# Tuning a nanobody against an archaeal protease domain

The target is a putative ATP-dependent zinc protease domain-containing protein from Candidatus Woesearchaeota, possibly just one domain of it. The binding site runs from a helix bearing two positive side chains, through a loop, onto strands that mix hydrophobic and polar residues.

Target sequence: MQIFNNFPTLYDKKRADIMKHTVIGLVENVKICRRTYKARIDTGAKRCSIDKTIARKLGLGPIIKTAKVKSVHGESERPVVKTTVTIKNRTFNATFNLADRKEMSYPVLIGRNVLKHGFLIDTMKQ

Starting nanobody: QVQLVETGGGLVQPGGSLRLSCTASGFSFGNSIMTWYRQAPGKQRELVAVIWLKDGYSNYTDSVRGRFTISRDNTKNMVYLQMNSLKPEDTAVYYCNVNGSKSWGQGTQVTVSS

Co-folded model of the target and the binder:
């Protein structure tokens, strides 16, 4: 803080609000069921996603619903499970789509259902 | 065109078993996800079980987990639902579906009553 006075300025208030958030990069390590995975941080995704083979190994389930996924080939539905995920020492009970992600860069994707809880994304961090 | 035909329903006593079959055509079978749903009178259609046809990975809703088994036979383009330890609450019309398609079969009635 360069300047302190008895009145917080708009600048000081904005800085304090930013300090309440956890800063993350475009890729982060996350823990799911005591295992660590690299995850893509994706503000374009409504919901987290996890590779179905990993979901099997972790015993994730039961399925609680299906969620629609739009593509150029039409609508499809993916099973959804709930599990805890830890990112930057913060833990969430969150929903994940089960998908075939073996051809993707990362086995886990973190979407807005988690990112809405006080995260700021620094696109210069990897 | 996606076509779905469900068979194997019937009347059984509580604790009994049934095996449902789903024949599916009009789509590429390999990477498809097949799902069983059920609908009781006056209720919304609800999810039961899912299977990835490529590798057989499956999962279930909590209400049927441990009692129902979804399986497939890729050589016959068929999906099955083995239903054990049936309860009156399992009474419904059962439907299979592919990839959330808007095309539905007629379904097959399962009635569990003493």
């Amino acid at each position: 803080m360069q300047i302190f006075n008895n009145f917080p300025t708009l600048y000081d208030k904005k800085r304090a609000d930013i300090m309440k958030h956890t800063v993350i990069g475009l890729v982060e390590n996350v823990k799911i069921c005591r295992r660590t995975y690299k995850a893509r941080i994706d503000t374009g995704a409504k919901r987290c996603s996890i590779d179905k083979t990993i979901a099997r190994k972790l015993g994730l389930g039961p399925i609680i619903k299906t969620a629609k996924v739009k593509s150029v080939h039409g609508e499809s539905e993916r099973p959804v499970v709930k599990t805890t995920v830890t990112i930057k020492n913060r833990t969430f009970n969150a929903t994940f789509n089960l998908a075939d992600r073996k051809e993707m860069s990362y086995p886990v994707l973190i979407g807005r259902n988690v990112l809405k809880h006080g995260f700021l994304i620094d696109t210069m961090k990897q | 065109q996606v076509q779905l035909v469900e068979t194997g329903g019937g009347l059984v006593q509580p604790g009994g078993s049934l095996r449902l079959s789903c024949t599916a055509s009009g789509f590429s079978f390999g990477n498809s996800i097949m799902t069983w749903y059920r609908q009781a009178p006056g209720k919304q259609r609800e999810l039961v079980a899912v299977i990835w046809l490529k590798d057989g990975y499956s999962n279930y809703t909590d209400s049927v987990r441990g009692r129902f088994t979804i399986s497939r036979d890729n050589t016959k383009n068929m999906v099955y639902l083995q239903m054990n330890s049936l309860k009156p609450e399992d009474t419904a019309v059962y439907y299979c579906n592919v990839n959330g398609s808007k095309s539905w079969g007629q379904g097959t009635q399962v009635t569990v009553s003493s």

Every structure and every conclusion about binding here comes from computational prediction, not measurement. Numbering is sequential along each chain and follows no antibody scheme.

At the start, the binder's V50, W52 and Y57 in CDR2 together cover target K52, R56, I63, P79 and L98. Binder D55 forms a salt bridge with target K52, while the backbones of binder Y60 and N99 hydrogen-bond to target I63 and E77, respectively. Each step makes one or more swaps in the working design, the best binder so far.

## CDR2 and its neighboring loops

Against the working design, the Y57E/N99Q variant loses heavily on predicted affinity. No reliable binding arrangement emerges. The tyrosine lay against target K52, R56 and L98, and the backbone of binder N99 in CDR3 held target E77. Glutamate complements the helix's charge but offers little nonpolar surface, a possible cause that cannot be separated from N99Q.

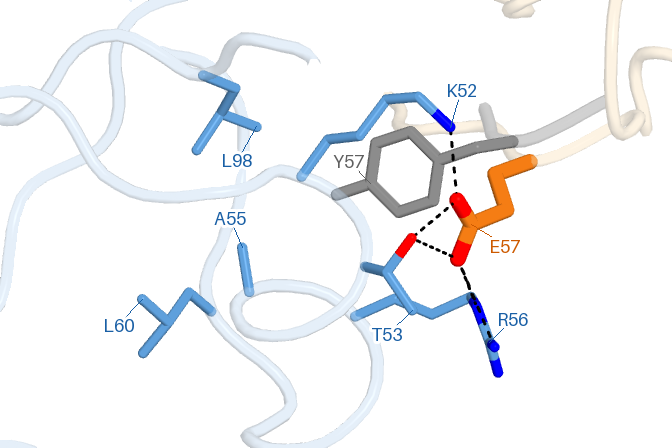
Y57E near target K52, R56 and L98, with the old side chain gray, the new one orange and target residues blue. The close-ups each come from a single predicted structure, whose polar contacts are dashed; the text counts only contacts that most of the models share.

Benchmarked against the working design, F29W/W52F ranks higher for predicted binding and replaces it. Binder position 29, in CDR1, has no consistent target contact either way. The smaller ring at 52 keeps target K52 and P79 but releases L98, and binder G100 gains a backbone hydrogen bond to target E77. Phenylalanine may fit more easily, though this step cannot divide the credit.

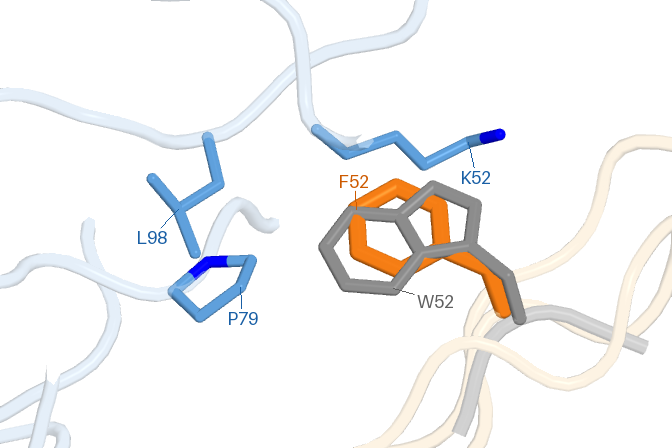
W52F beside target K52, P79 and L98.

Modelled binding deteriorates after G100R. The CDR3 glycine made backbone hydrogen bonds to target K68 and E77. Arginine keeps the one to E77, leans on both residues and bonds to the target T66 backbone. These added contacts bring no benefit, perhaps because a long, positive side chain sits poorly beside target K68.

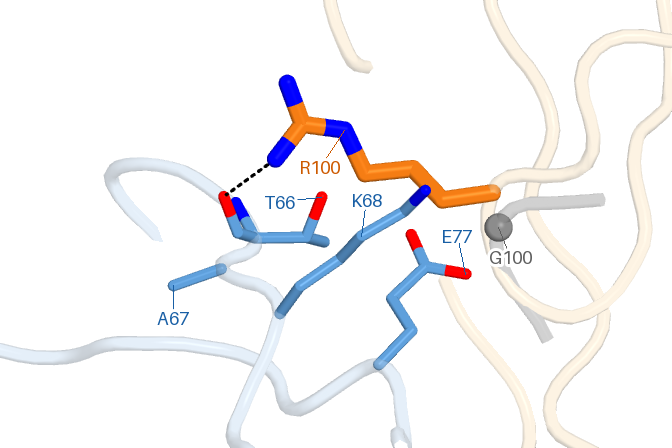
G100R among target T66, K68 and E77.

With G30N/N31K in place, the binder is predicted to outperform the working design, and both swaps are kept. Neither CDR1 position engages the target consistently, before or after, and binder G100 loses its backbone bond to target E77. The contacts do not explain this gain.

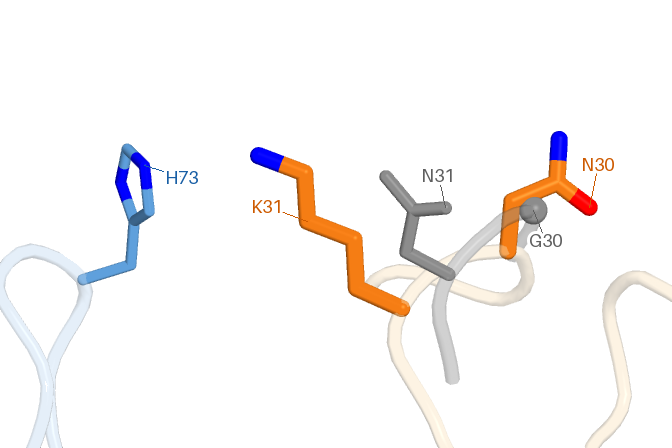
G30N and N31K, shown with target H73.

## The CDR2 face around target K52 and P79

Should the binder carry F52E/G56E/Y57Q, its affinity is expected to fall sharply. The prediction no longer settles on a complex. Binder F52 covered target K52 and P79, G56 grazed target R56, and Y57 lay along the helix. Acidic groups look attractive here, but probably cannot replace two rings that shelter proline, leucine and the carbon stems of lysine and arginine.

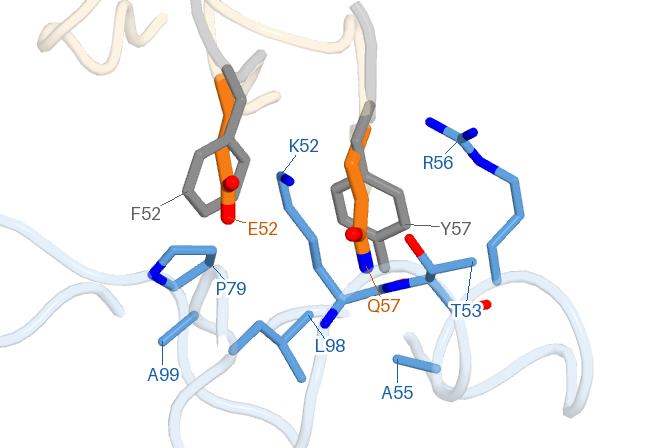
F52E and Y57Q, overlaid on the earlier pose, near target K52, R56, P79 and L98.

The binder is next altered by Y57D/N99F, and its predicted grip is greatly loosened, with no dependable placement on the target. Aspartate is too short to reproduce the tyrosine's cover of target K52, R56 and L98. Phenylalanine adds bulk where the binder N99 backbone was bonding to target K68. Either could be responsible.

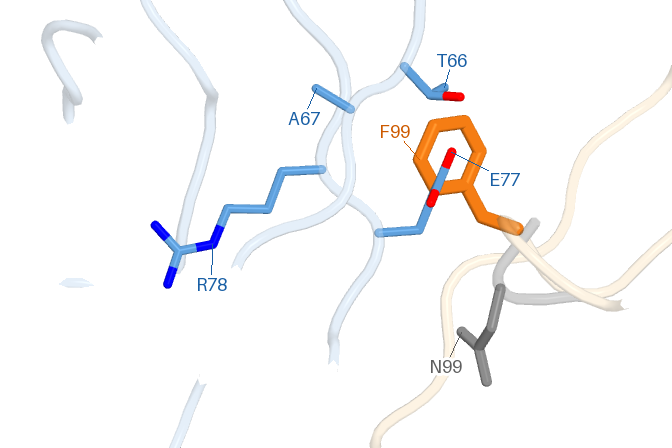
N99F, overlaid on the earlier pose, near target T66, E77 and R78.

The V50S/F52T variant loses by a wide margin on computed affinity, and its position on the target becomes uncertain. Binder V50 rested on target I63 and P79, with F52 meeting P79 and K52. Two small hydroxyl-bearing side chains probably leave this hydrophobic patch poorly filled.

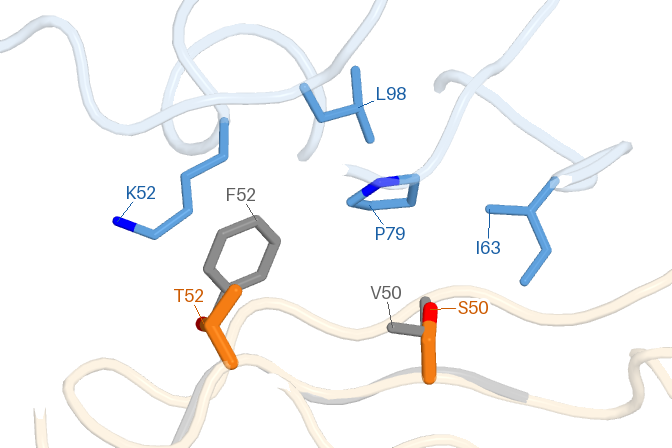
V50S and F52T, overlaid on the earlier pose, with target K52, I63, P79 and L98.

Compared with the working design, G56D/Y57R ranks far lower for predicted binding and yields no trustworthy complex. Aspartate could in principle pair with target R56, which the glycine only brushed. Arginine, however, puts positive charge where the tyrosine met target K52 and R56. Repulsion is plausible, as is strain from losing a flexible glycine in the turn.

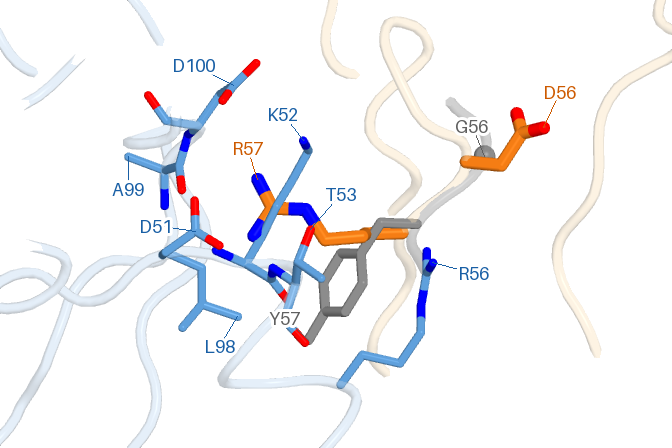
G56D and Y57R, overlaid on the earlier pose, near target K52, R56 and L98.

Predicted binding deteriorates severely after F52Q/Y57W, again without a well-defined complex. Glutamine removes the ring against target K52 and P79, while tryptophan enlarges the one beside target R56 and L98. A bigger aromatic at 57 does not rescue the variant, and may itself crowd the helix.

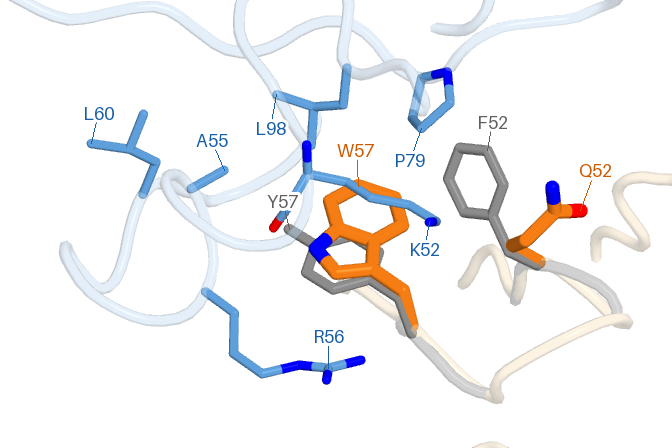
F52Q and Y57W, overlaid on the earlier pose, near target K52, R56, P79 and L98.

## The CDR2 turn and adjoining strands

With K54S in place, the binder outperforms the working design in the prediction and takes over from it. The lysine had no lasting contact by this stage, although it began near target K102. Serine just reaches target K52, and binder T61 loses touch with target I63. Since the swap stands alone, the gain is its own, plausibly from removing positive charge near target lysines.

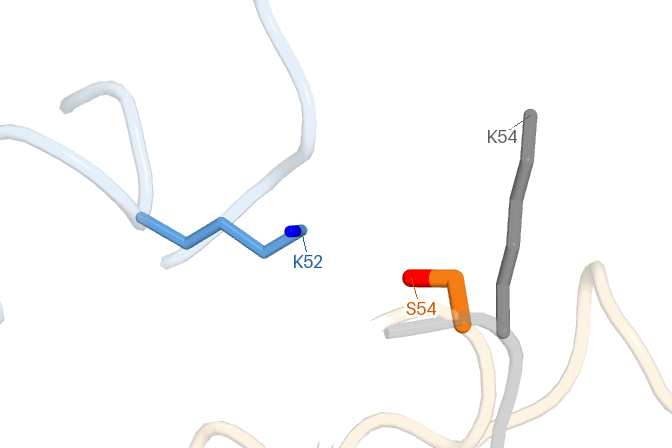
K54S next to target K52.

Should the binder carry Y57L/N59W/G100S, its affinity is expected to rise, so this becomes the working design. Leucine keeps target K52 and R56 but gives up L98. Binder N59 touched target I63 and hydrogen-bonded to the L60 backbone. Tryptophan does both and also spreads across target K52, A55, R56 and L98, perhaps using room the tyrosine vacated.

In CDR3, serine trades the glycine's backbone bond with target K68 for hydrogen bonds to target T66 and E77. Binder I33 settles onto target T66, R78 and P79, while framework residues Y37 and L47 release target T66 and binder R65 releases target P62. The credit belongs to the three swaps as a set.

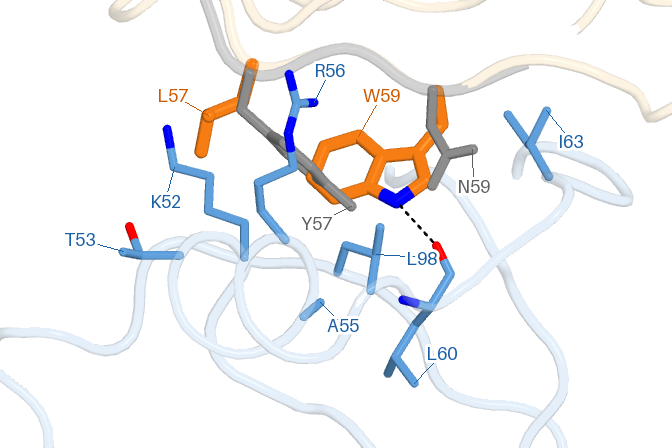
Y57L and N59W against target K52, A55, R56, L60, I63 and L98.

Altered by V50E/S100N, the binder has a much looser predicted grip and no convincing docking position. Glutamate brings charge to the spot where valine met target I63 and P79, and burying it would probably be costly. Asparagine may also disturb the serine's bonds to target T66 and E77.

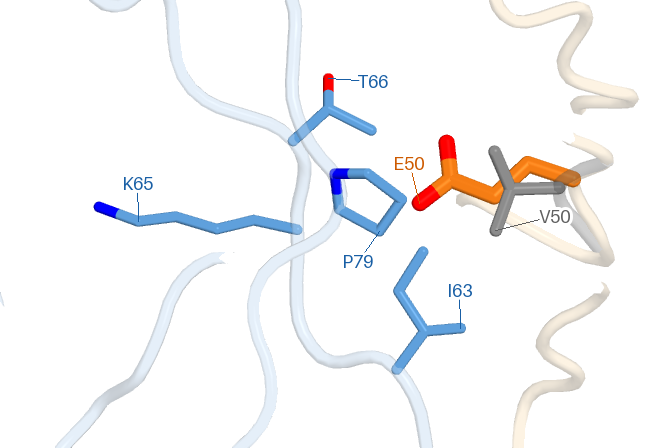
V50E, overlaid on the earlier pose, near target I63, K65, T66 and P79.

Against the working design, I33M/F52R loses badly on modelled affinity, and the complex cannot be placed with confidence. Binder I33 lay against target T66 and E77 through P79, while F52 by now touches target L98 as well as K52 and P79. Methionine stays hydrophobic but changes shape, and arginine brings like charge toward target K52. Both could disrupt the fit.

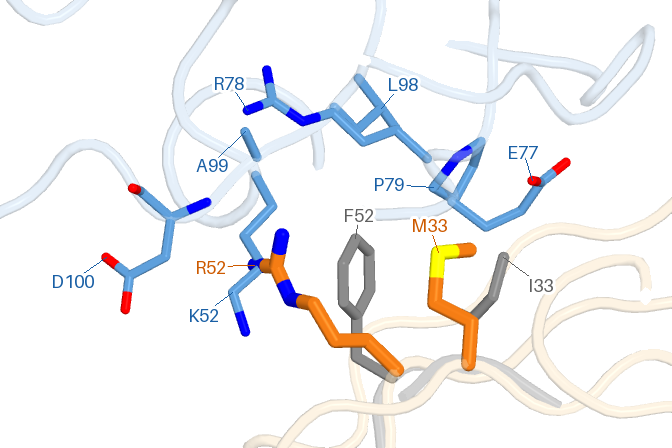
I33M and F52R, overlaid on the earlier pose, near target K52, E77, R78, P79 and L98.

## Contacts along the target's helix and strands

Benchmarked against the working design, L57S/S58T ranks much lower for predicted binding. Leucine covered target K52 and R56, whereas serine only skims K52. Binder position 58 goes from grazing target R56 to making a backbone hydrogen bond with it. Meanwhile binder I33 leaves target T66 and P79, and binder S54 loses the hydrogen bond it now makes to target K52. The new bond seems a poor exchange for nonpolar cover.

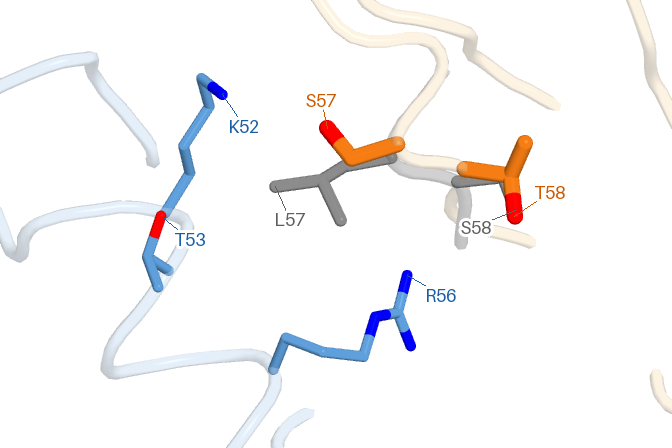
L57S and S58T beside target K52, T53 and R56.

Computed binding deteriorates steeply after F52Y/D55Y/S100T. Binder Y52 keeps target K52 and P79 and hydrogen-bonds to the L98 backbone. Binder Y55 rests on target K52 and bonds to target D100, but the salt bridge is gone. Threonine retains the bond to target E77 without the one to T66, and binder I33 loses most of its contacts. Together these losses probably outweigh the new hydrogen bonds.

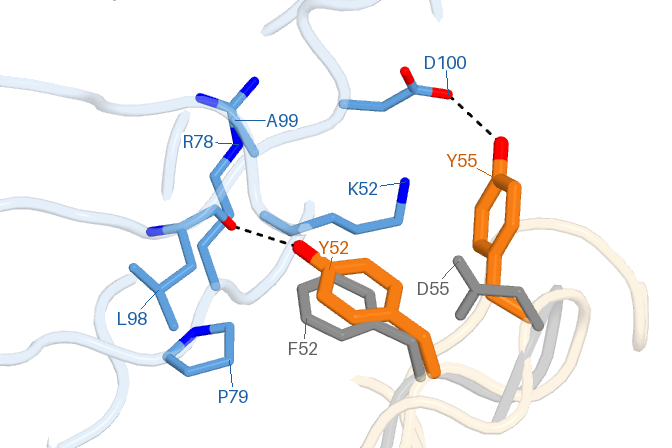
F52Y and D55Y with target K52, P79, L98 and D100.

With F52W in place, the binder is predicted to underperform the working design. Both rings touch target K52, P79 and L98, but with tryptophan, binder I33 loses target T66, R78 and P79 while several framework contacts return. The larger ring apparently shifts how the binder sits. This lone swap supports phenylalanine over tryptophan in the present background.

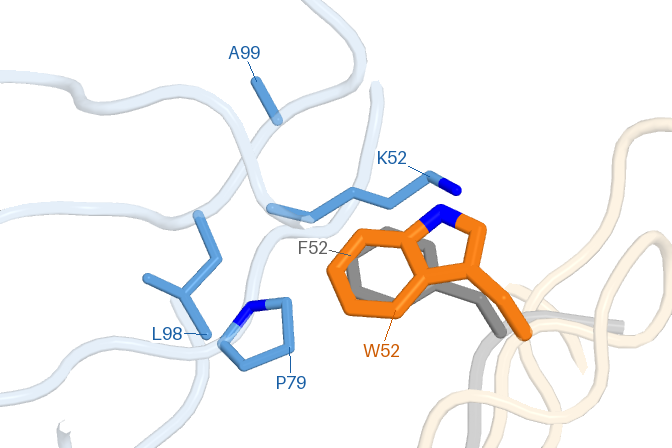
F52W among target K52, P79 and L98.

Should the binder carry L57F/N99P, its affinity is expected to drop substantially. Phenylalanine adds target T53 to the leucine's contacts with K52 and R56, and proline touches target E77 as asparagine did. Yet binder I33 leaves target R78 and P79, and binder S54 loses its bond to target K52. The ring may crowd binder W59, or proline may distort CDR3.

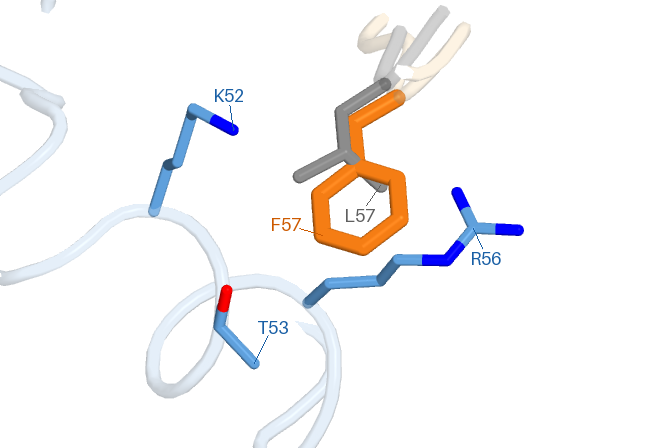
L57F against target K52, T53 and R56.

The swaps S54Y/D55T loosen the modelled grip drastically, leaving the binding arrangement unresolved. Both original residues held target K52, serine by a hydrogen bond and aspartate by a salt bridge. A bulky ring and a neutral threonine probably leave that lysine's charged tip without suitable partners.

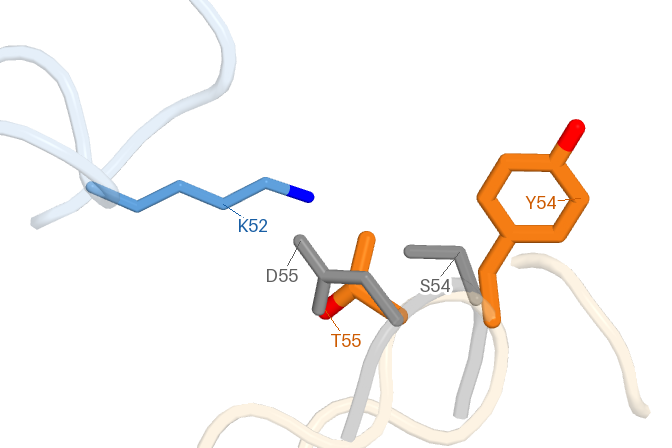
S54Y and D55T, overlaid on the earlier pose, near target K52.

Against the working design, I33T/T35G loses on predicted affinity. Isoleucine spanned target T66, E77, R78 and P79, but threonine only brushes E77. Glycine gives up binder T35's faint contact with target T66. Hydrogen bonds from binder S54 to target K52 and from binder S100 to target T66 also disappear. Trimming these side chains likely weakens support along the strands.

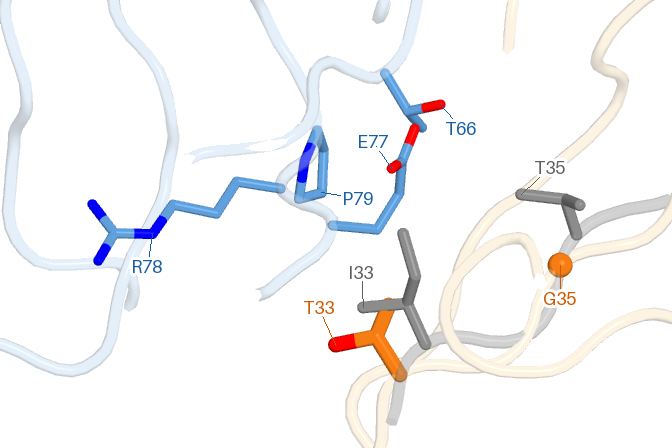
I33T and T35G near target T66, E77, R78 and P79.

## The resulting interface

The best design overall carries F29W/G30N/N31K/W52F/K54S/Y57L/N59W/G100S. Its predicted binding is far better than the starting nanobody's, and its interface is modelled with confidence.

Final nanobody: QVQLVETGGGLVQPGGSLRLSCTASGFSWNKSIMTWYRQAPGKQRELVAVIFLSDGLSWYTDSVRGRFTISRDNTKNMVYLQMNSLKPEDTAVYYCNVNSSKSWGQGTQVTVSS

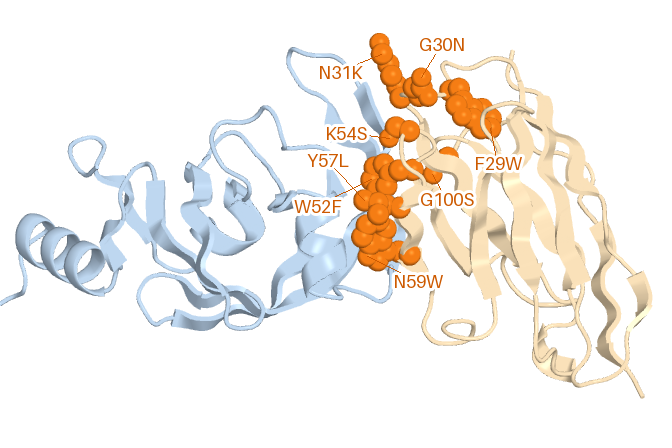
The whole final complex, with the target pale blue, the binder pale orange and side chains that differ from the start as orange spheres.

The predictions favor a hydrophobic center, with binder V50, F52, L57 and W59 covering target I63, P79, L98 and the stems of K52 and R56, and binder I33 extending it along the strands. Fit matters more than bulk: phenylalanine beats tryptophan at 52, and leucine works at 57 alongside tryptophan at 59.

Around that center they favor small polar partners, namely binder S54 and D55 for target K52 and binder S100 for target T66 and E77. The backbone bond from binder Y60 to target I63 persists from the start.

They disfavor lysine at binder position 54 and arginine at 100. Variants that put charged or small polar residues at 33, 50, 52 or 57, or that remove the charge at 55, also fare poorly, though those swaps always came with others. For this target, the predictions favor keeping the nonpolar cover intact over trading it for extra charges or hydrogen bonds.